Mutating a nanobody against an L7Ae-like protein

The nanobody covers a patch of strand and helix where hydrophobic side chains lie among glutamates and lysines, beside exposed strand backbone. This surface belongs to the target, a ribosome-associated L7Ae-like protein from Clostridiaceae.

Target sequence: MPEGDNQRVVGIKQTLKALKKYECKVVYIAKEADKHLVQPIIDLAESKAIEIVYMDTMKELGEFCRIDVGAAAALELK

Starting nanobody: QVQLQESGGGLVQPGGSLRLSCAASGTIRSNRYAGWYRQAPGKERELVASIDSDDRTYYAESVEGRFTISRDNVKNTLYLQMNSLKPEDTAMYYCRDYVSDSWGQGTQVTVSS

Computed backbone of the complex, before any changes:
Amino acid sequence: MPEGDNQRVVGIKQTLKALKKYECKVVYIAKEADKHLVQPIIDLAESKAIEIVYMDTMKELGEFCRIDVGAAAALELK
Amino acid sequence: QVQLQESGGGLVQPGGSLRLSCAASGTIRSNRYAGWYRQAPGKERELVASIDSDDRTYYAESVEGRFTISRDNVKNTLYLQMNSLKPEDTAMYYCRDYVSDSWGQGTQVTVSS
């Protein structure tokens, strides 16, 4: 597709902000992150029917999203 | 709930090829975000390859250029084509659906002369 990379938002706070402001394609959550920190992201993504992709670790999330660092949460914009 | 069933493993000589399959059932949207993992005896399970809903792929450095992940959305089937196999590729291989957070039971790949 001509859109090679959709914009990605990395981090719990930045992901939550993006969920509130923009149309989002998918949210990524690392299961090893503290559940209470990521739960607001999960709740909002579910309320908007946005797919949630679960990874085991922050490192794996970074690899899947093709970012250089591990992250507890990340998001891909439309 | 998604159910995943791997097949295609076996015994192969170094330099040989295998194609693994992972049939998904239970929901229509299976294998949209999916991956293959492997676990050798005494080692942690590691990501081998993954694919997203736009067919963007990731490969572990140890398999890049030799393995290819793909899927057939009509059959709800995920594939891993493994070429130029080496003894260090010997492991139990698992497929995973990231949205349902489901794993298959695994298929054994053994590379030995």
């Amino acid at each position: 597709m001509p859109e090679g990379d959709n914009q990605r938002v990395v981090g719990i706070k930045q992901t939550l902000k993006a969920l509130k402001k923009y149309e989002c394609k998918v949210v990524y959550i690392a299961k090893e992150a503290d559940k209470h920190l990521v739960q607001p992201i999960i709740d909002l993504a579910e309320s908007k029917a946005i797919e949630i992709v679960y990874m085991d670790t922050m490192k794996e999330l970074g690899e899947f999203c093709r970012i250089d660092v591990g992250a507890a949460a990340a998001l891909e914009l439309k | 709930q998604v159910q995943l069933q791997e097949s295609g493993g076996g015994l192969v000589q170094p330099g040989g090829s295998l194609r693994l399959s992972c049939a998904a059932s239970g929901t229509i949207r299976s294998n949209r975000y999916a991956g293959w993992y492997r676990q050798a005896p005494g080692k942690e399970r590691e990501l081998v390859a993954s694919i997203d809903s736009d067919d963007r792929t990731y490969y572990a450095e140890s398999v890049e250029g030799r393995f290819t992940i793909s899927r057939d959305n009509v059959k709800n089937t995920l594939y891993l084509q493994m070429n130029s196999l080496k003894p260090e590729d010997t492991a139990m291989y698992y497929c995973r659906d990231y949205v349902s957070d489901s794993w298959g039971q695994g298929t054994q790949v053994t590379v030995s002369s």

All structures, and all judgments of whether a mutation strengthens, weakens or maintains binding, are computed rather than measured. Numbering is sequential along each chain, with no antibody scheme. Mutations are always in the binder, and each variant is made from and compared with the baseline, the best design so far.

1. What do Arg96Lys, Val99Ile and Asp101Glu do in CDR3? Arg96 forms salt bridges with target Asp56 and Glu60 and hydrogen-bonds to target Tyr54's backbone. Val99 grazes that strand, and Asp101 pairs with target Lys31. Prediction: The variant ranks worse. Ile99 meets target Glu51 and Glu101 keeps its salt bridge, but Lys96 retains only target Asp56, and binder Tyr98 loses its backbone hydrogen bond. Lysine may be unable to span arginine's several partners.

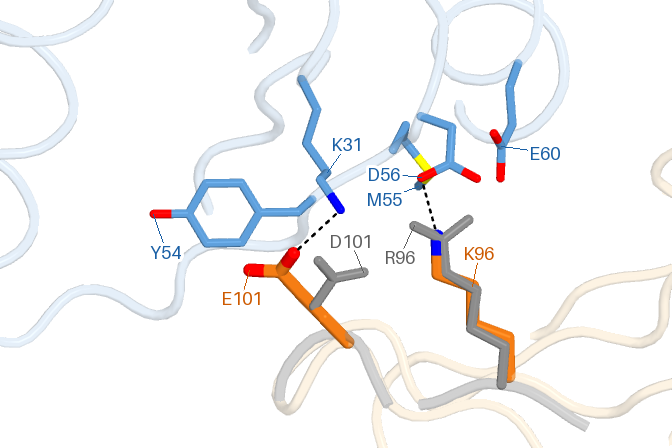
Arg96Lys and Asp101Glu near target Lys31, Tyr54, Asp56 and Glu60, with old side chains gray, new ones orange and target residues blue. In every panel, a dashed line is a polar contact in that particular model; a bond that most other predictions lack is treated as absent in the text.

2. How do Tyr58Pro and Tyr98Gly fare? Tyr58 in CDR2 rests against target Glu63, while Tyr98 covers target Val53, Met55 and Phe64 and bonds backbone to backbone with Tyr54. Prediction: A far weaker binder is expected. No reliable pose emerges, plausibly because both rings vanish and both replacements alter backbone flexibility.

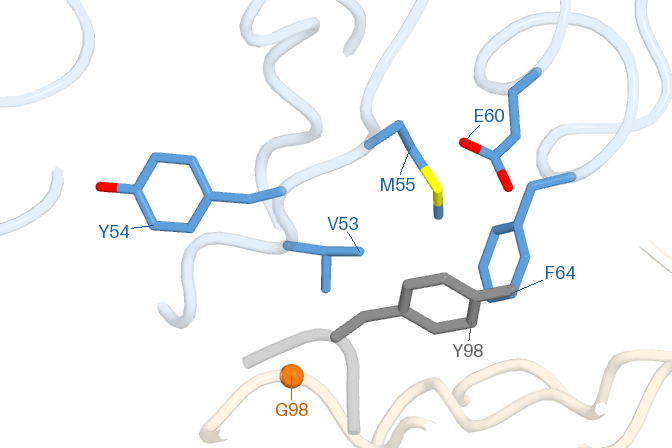
Tyr98Gly overlaid on the earlier pose, near target Val53, Met55 and Phe64.

3. What about Tyr98Phe, which removes the hydroxyl from the ring over target Val53, Met55 and Phe64? Prediction: It ranks better and becomes the baseline. Phe98 keeps the same packing and backbone bond, so the contacts do not explain the gain. A less polar ring may suit these hydrophobic neighbours.

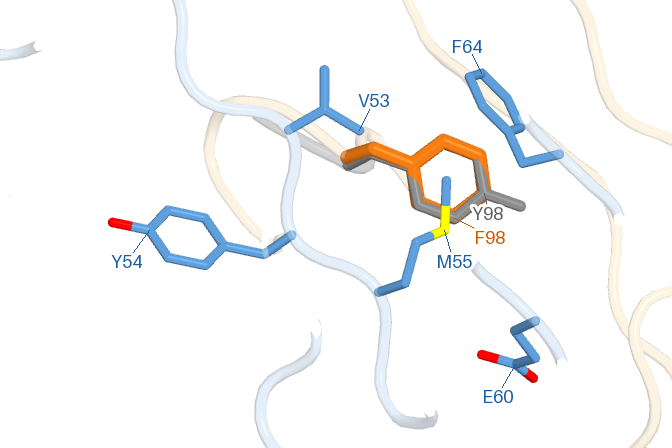
Tyr98Phe beside target Val53, Tyr54, Met55 and Phe64.

4. What follows from Tyr58Arg with Arg96Phe? Tyr58 hydrogen-bonds to target Glu63, and Arg96 engages target Asp56 and the Tyr54 backbone. Prediction: This pair ranks far worse. Its placement is uncertain. Phenylalanine cannot supply Arg96's polar bonds, a possible cause, though neither mutation is isolated.

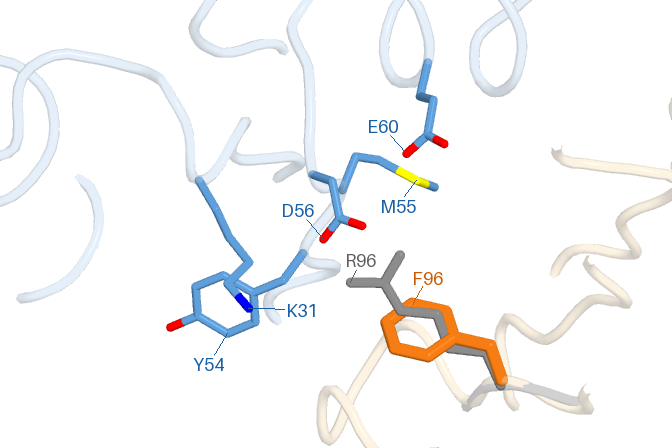
Arg96Phe overlaid on the earlier pose, near target Tyr54, Asp56 and Glu60.

5. What happens with Asp54His, Arg56Ser and Asp101Pro? The old residues form salt bridges with target Lys25, Glu76 and Lys31, respectively. Prediction: The variant is expected to bind far more weakly. It has no dependable pose, perhaps because so much charge pairing disappears at once.

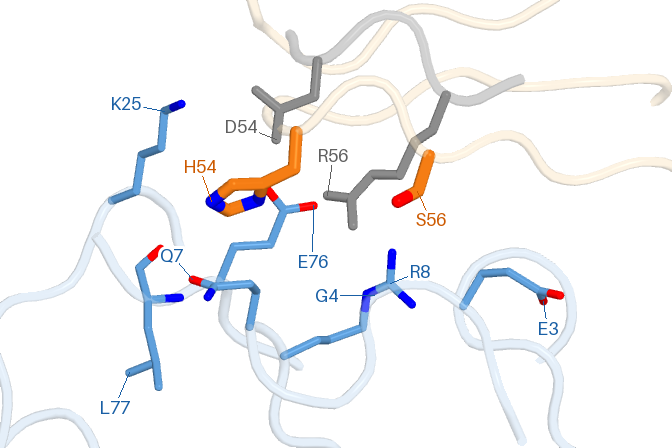
Asp54His and Arg56Ser near target Arg8, Lys25 and Glu76.

6. Where does Asn31Phe with Tyr58Arg rank? Asn31 in CDR1 has no lasting target contact, while Tyr58 lies against target Glu63 and hydrogen-bonds to it. Prediction: It ranks better, and both mutations are carried forward. Arg58 bonds to target Glu63's backbone and lies along Glu63, Phe64 and Arg66, while binder Asp52 loses its packing against target Phe64. Arg58's reach may outweigh the like charge nearby, though Phe31, still without steady contact, could help indirectly.

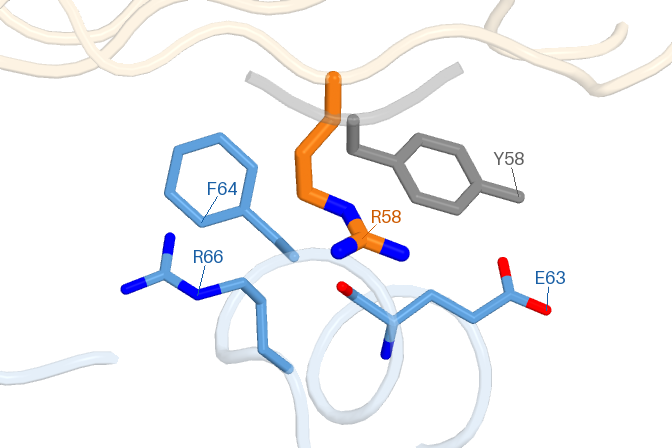
Tyr58Arg beside target Glu63, Phe64 and Arg66.

7. What if Arg58Lys, Phe98Tyr and Asp101Glu are combined? Arg58 holds target Glu63's backbone, Phe98 covers the hydrophobic patch, and Asp101 contacts target Lys31 and Tyr54. Prediction: Together they rank far worse. Lys58 bonds to target Phe64's backbone instead, and binder Tyr98 and Arg96 both lack their bonds to target Tyr54, suggesting a loosened CDR3.

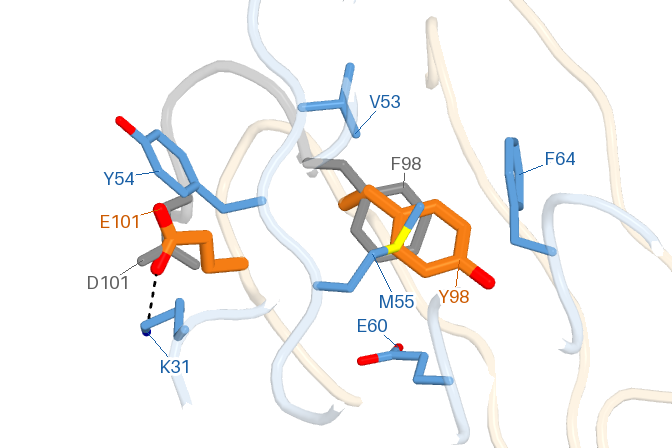
Phe98Tyr and Asp101Glu near target Lys31, Tyr54 and Phe64.

8. How does restoring the original tyrosines with Arg58Tyr and Phe98Tyr turn out? Arg58 spans target Glu63, Phe64 and Arg66, and Phe98 sits on the hydrophobic patch. Prediction: Expected binding is far weaker. Tyr58 touches only target Glu63, while Tyr98 keeps the same partners. Reduced packing and the returning hydroxyl may both contribute.

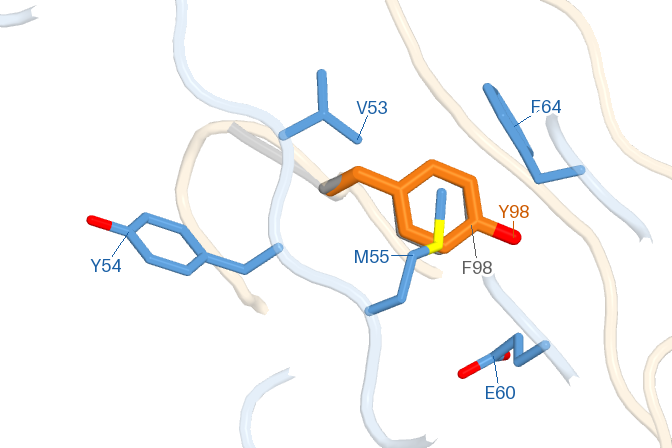
Phe98Tyr beside target Val53, Met55 and Phe64.

9. What does Val99Gln do, where valine only brushes the target strand from Glu51 to Tyr54? Prediction: It ranks worse. Binder Gln99 and Tyr33 gain hydrogen bonds to target Glu51, but binder Arg96 loses its bond to target Tyr54's backbone. The new bonds, competing with water, may not repay that loss.

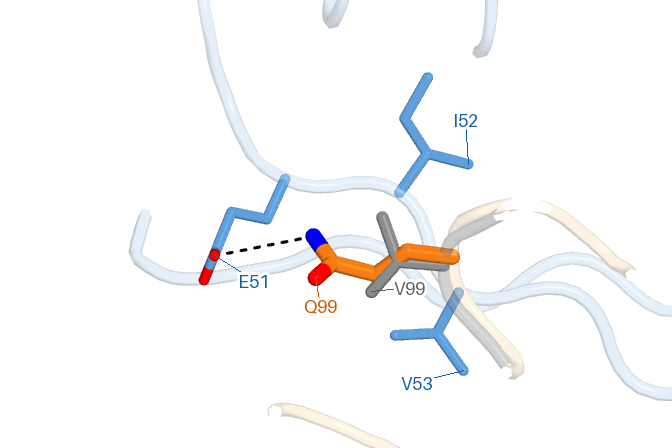
Val99Gln beside target Glu51, Ile52 and Val53.

10. What comes of Arg58Lys with Phe98Trp? Arg58 bonds to target Glu63's backbone, and Phe98 contacts target Val53, Met55 and Phe64. Prediction: The variant ranks far worse. Trp98 keeps those partners, but Lys58 loses arginine's bond and packing, and binder Tyr37 leaves target Glu60. The larger ring may shift how the nanobody sits.

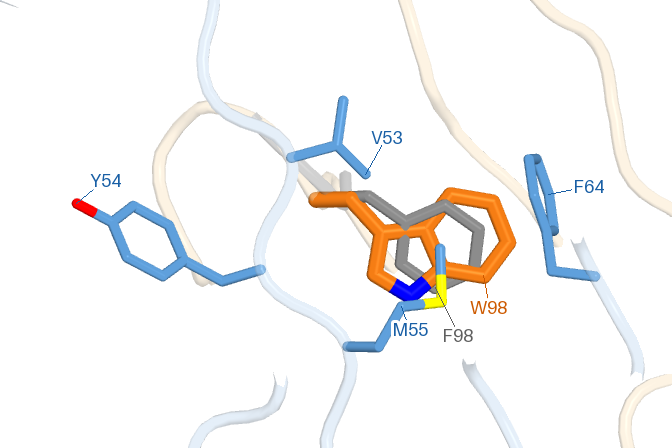
Phe98Trp beside target Val53, Tyr54, Met55 and Phe64.

11. How do Ile28Thr, Ser53Leu and Arg56Tyr fare? Ile28 lacks steady contact, and Ser53 skims target Lys25. Arg56 pairs with target Asp5 and Glu76 but lies near target Arg8 and Arg66. Prediction: A stronger binder is expected, and all three enter the baseline. Tyr56 rests on target Arg66, while Thr28 and Leu53 add no contacts. Exchanging repulsion for ring packing may outweigh the lost salt bridges, though no mutation is tested alone.

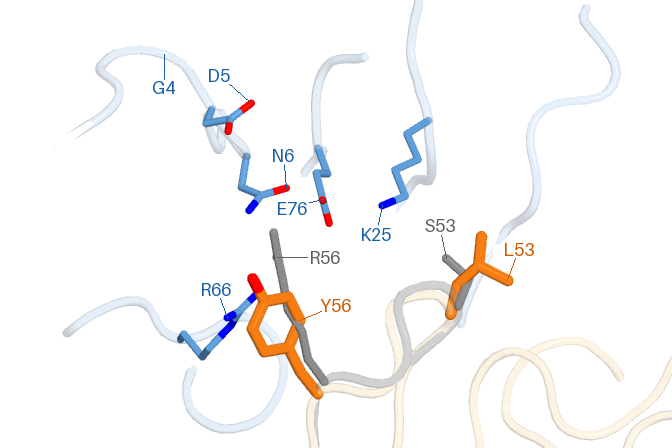
Arg56Tyr and Ser53Leu near target Asp5, Lys25, Arg66 and Glu76.

12. What is the effect of Phe98Ile, replacing the ring on target Val53, Met55 and Phe64 with a branched chain? Prediction: It ranks far worse. No trustworthy pose is found, suggesting that this patch needs phenylalanine's flat shape as well as hydrophobicity.

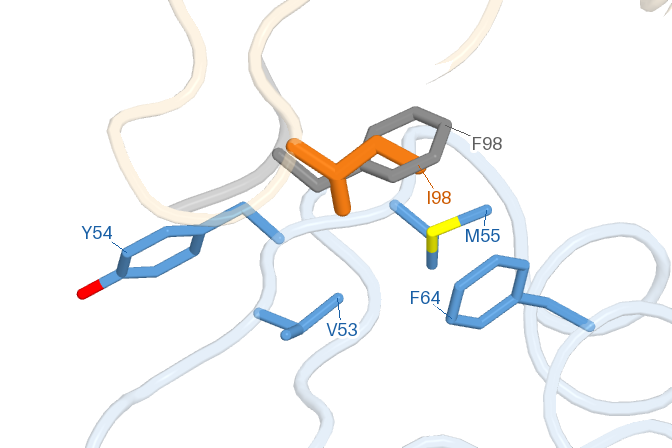
Phe98Ile overlaid on the earlier pose, near target Val53, Met55 and Phe64.

13. What about Asp52Arg, Leu53Ile and Asp54Gly in CDR2? Asp52 grazes target Phe64 and Arg66, Leu53 brushes target Lys25, and Asp54 pairs with that lysine. Prediction: Far weaker binding is expected. The pose is unresolved. A more positive loop probably sits poorly beside these basic target residues.

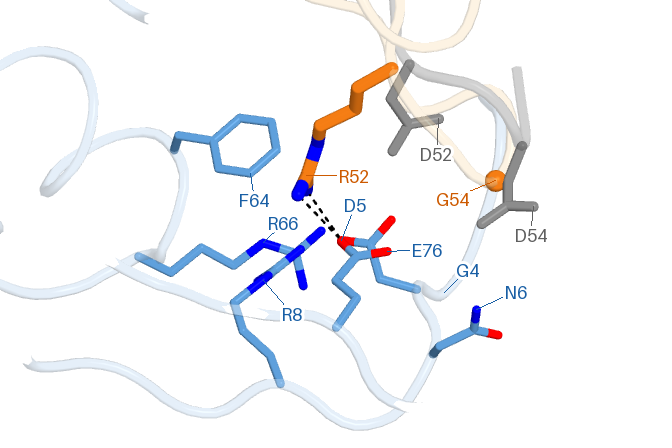
Asp52Arg and Asp54Gly near target Arg8, Phe64, Arg66 and Glu76.

14. Where does Tyr33Lys rank? This CDR1 tyrosine lies against target Val26, Val53 and Phe64. Prediction: It ranks far worse than the baseline, with no reliable placement. Lysine removes the ring and would bring a charge to nonpolar surface, a likely penalty.

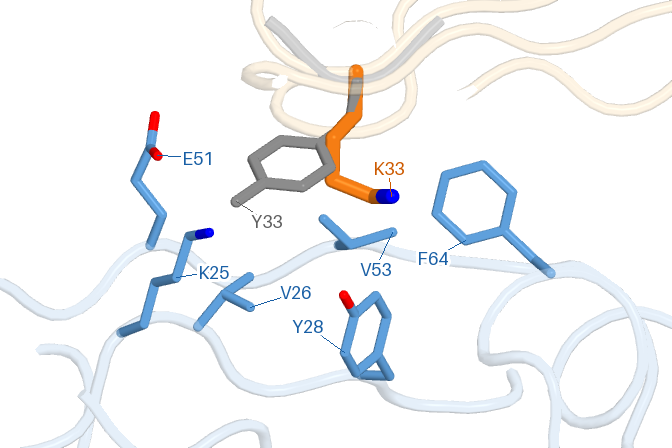
Tyr33Lys overlaid on the earlier pose, near target Val26, Val53 and Phe64.

15. What do Arg32Thr, Tyr33Phe and Arg96Gln do together? Arg32 pairs with target Glu51, Tyr33 covers the hydrophobic patch, and Arg96 pairs with target Asp56 and Glu60. Prediction: The variant is expected to be a far weaker binder. Its pose is uncertain. Lost salt bridges could account for this, so Phe33 cannot be judged separately.

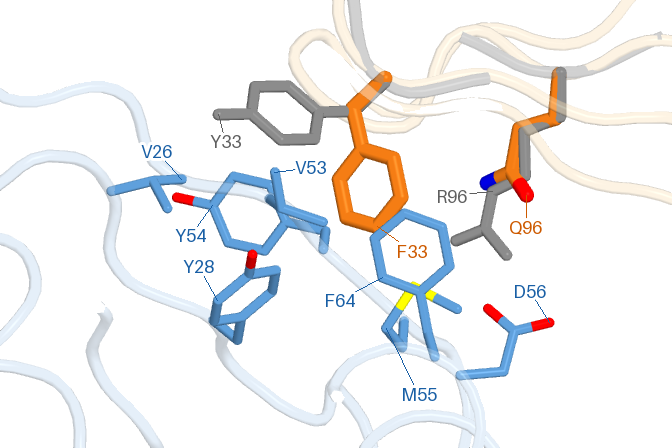
Tyr33Phe and Arg96Gln overlaid on the earlier pose, near target Val26, Asp56 and Phe64.

16. How does Tyr33Arg fare in place of the ring against target Val26, Val53 and Phe64? Prediction: It ranks far worse, without a convincing pose. Arginine has a flat end, but its charge probably suits this surface no better than lysine's.

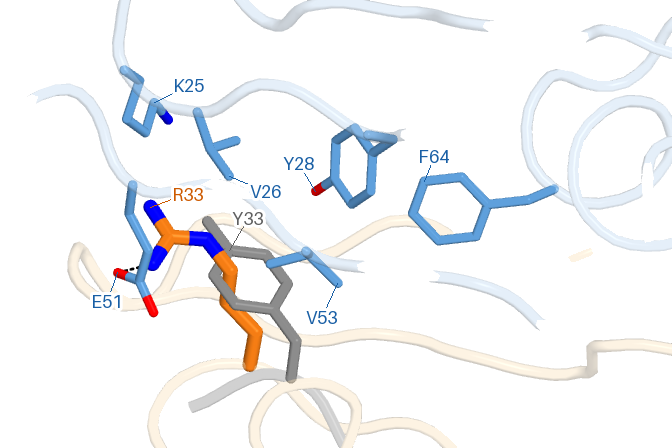
Tyr33Arg near target Val26, Val53 and Phe64.

17. What does Arg58Lys do alone? Arg58 now leans on target Glu63 and bonds to its backbone. Prediction: It ranks about the same, and the baseline keeps arginine. Lys58 hardly reaches target Glu63, so that bond seems dispensable here. This points toward the accompanying mutations in variants 7 and 10, although their baseline differs.

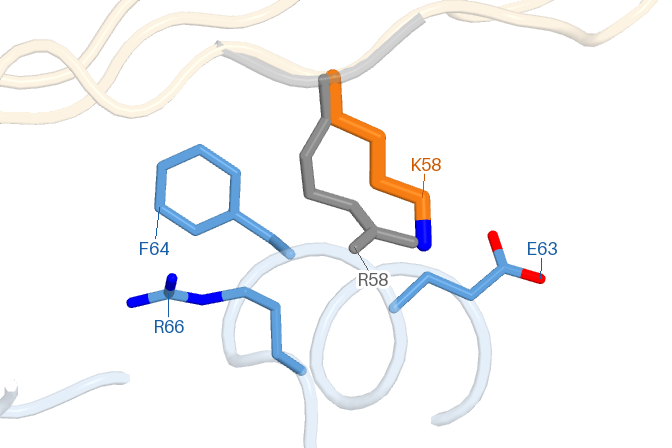
Arg58Lys beside target Glu63, Phe64 and Arg66.

18. What happens when Tyr33Asp accompanies Arg58Lys? Tyr33 contacts target Val26, Val53 and Phe64, and Arg58 holds target Glu63. Prediction: The pair ranks far worse and cannot be placed reliably. Since Arg58Lys alone changes little, the likely cause is a short, charged aspartate facing hydrophobic surface.

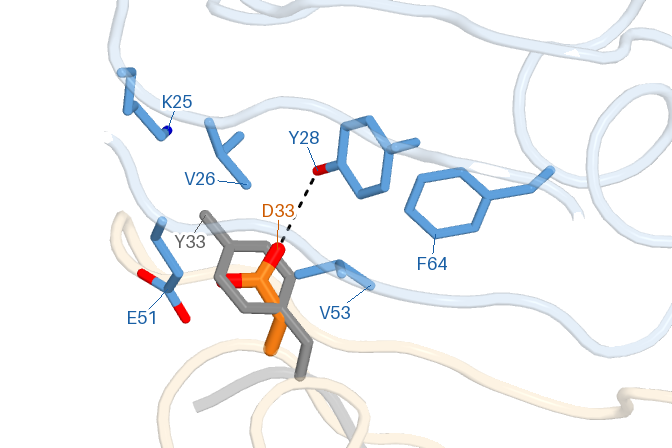
Tyr33Asp near target Val26, Val53 and Phe64.

The best design overall is variant 11, which ranks far better than the start and has a confidently predicted interface. It carries Ile28Thr, Asn31Phe, Ser53Leu, Arg56Tyr, Tyr58Arg and Tyr98Phe.

Final nanobody: QVQLQESGGGLVQPGGSLRLSCAASGTTRSFRYAGWYRQAPGKERELVASIDLDDYTRYAESVEGRFTISRDNVKNTLYLQMNSLKPEDTAMYYCRDFVSDSWGQGTQVTVSS

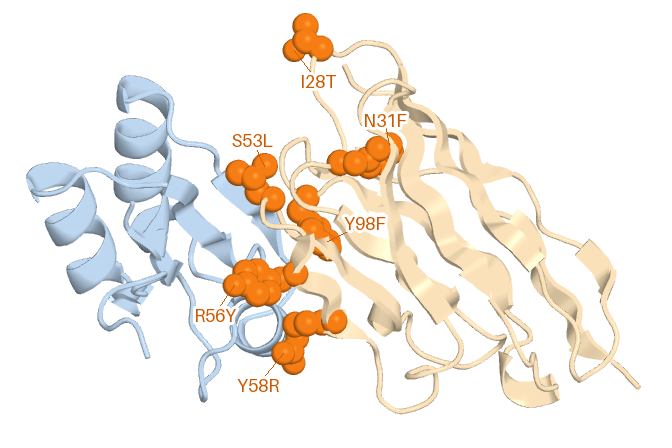
The final complex, with the target pale blue, the binder pale orange and side chains that differ from the start as orange spheres.

The predictions favor aromatic rings at binder positions 33 and 98, covering target Val26, Val53, Met55 and Phe64. Tyrosine serves at 33, and phenylalanine does best at 98, with its backbone bonded to target Tyr54.

Around this core, they favor complementary charges: binder Arg32 with target Glu51, binder Arg96 with target Asp56 and Glu60, and binder Asp54 and Asp101 with target Lys25 and Lys31. Support for these pairs, and for binder Tyr56 against target Arg66, comes from combined mutations only. Binder position 58 accepts arginine or lysine in the final design.

The predictions disfavor charge at binder position 33, isoleucine at 98, glutamine at 99, and combinations that strip away those surrounding charge pairs or loosen CDR3's hold on the backbone of target Tyr54.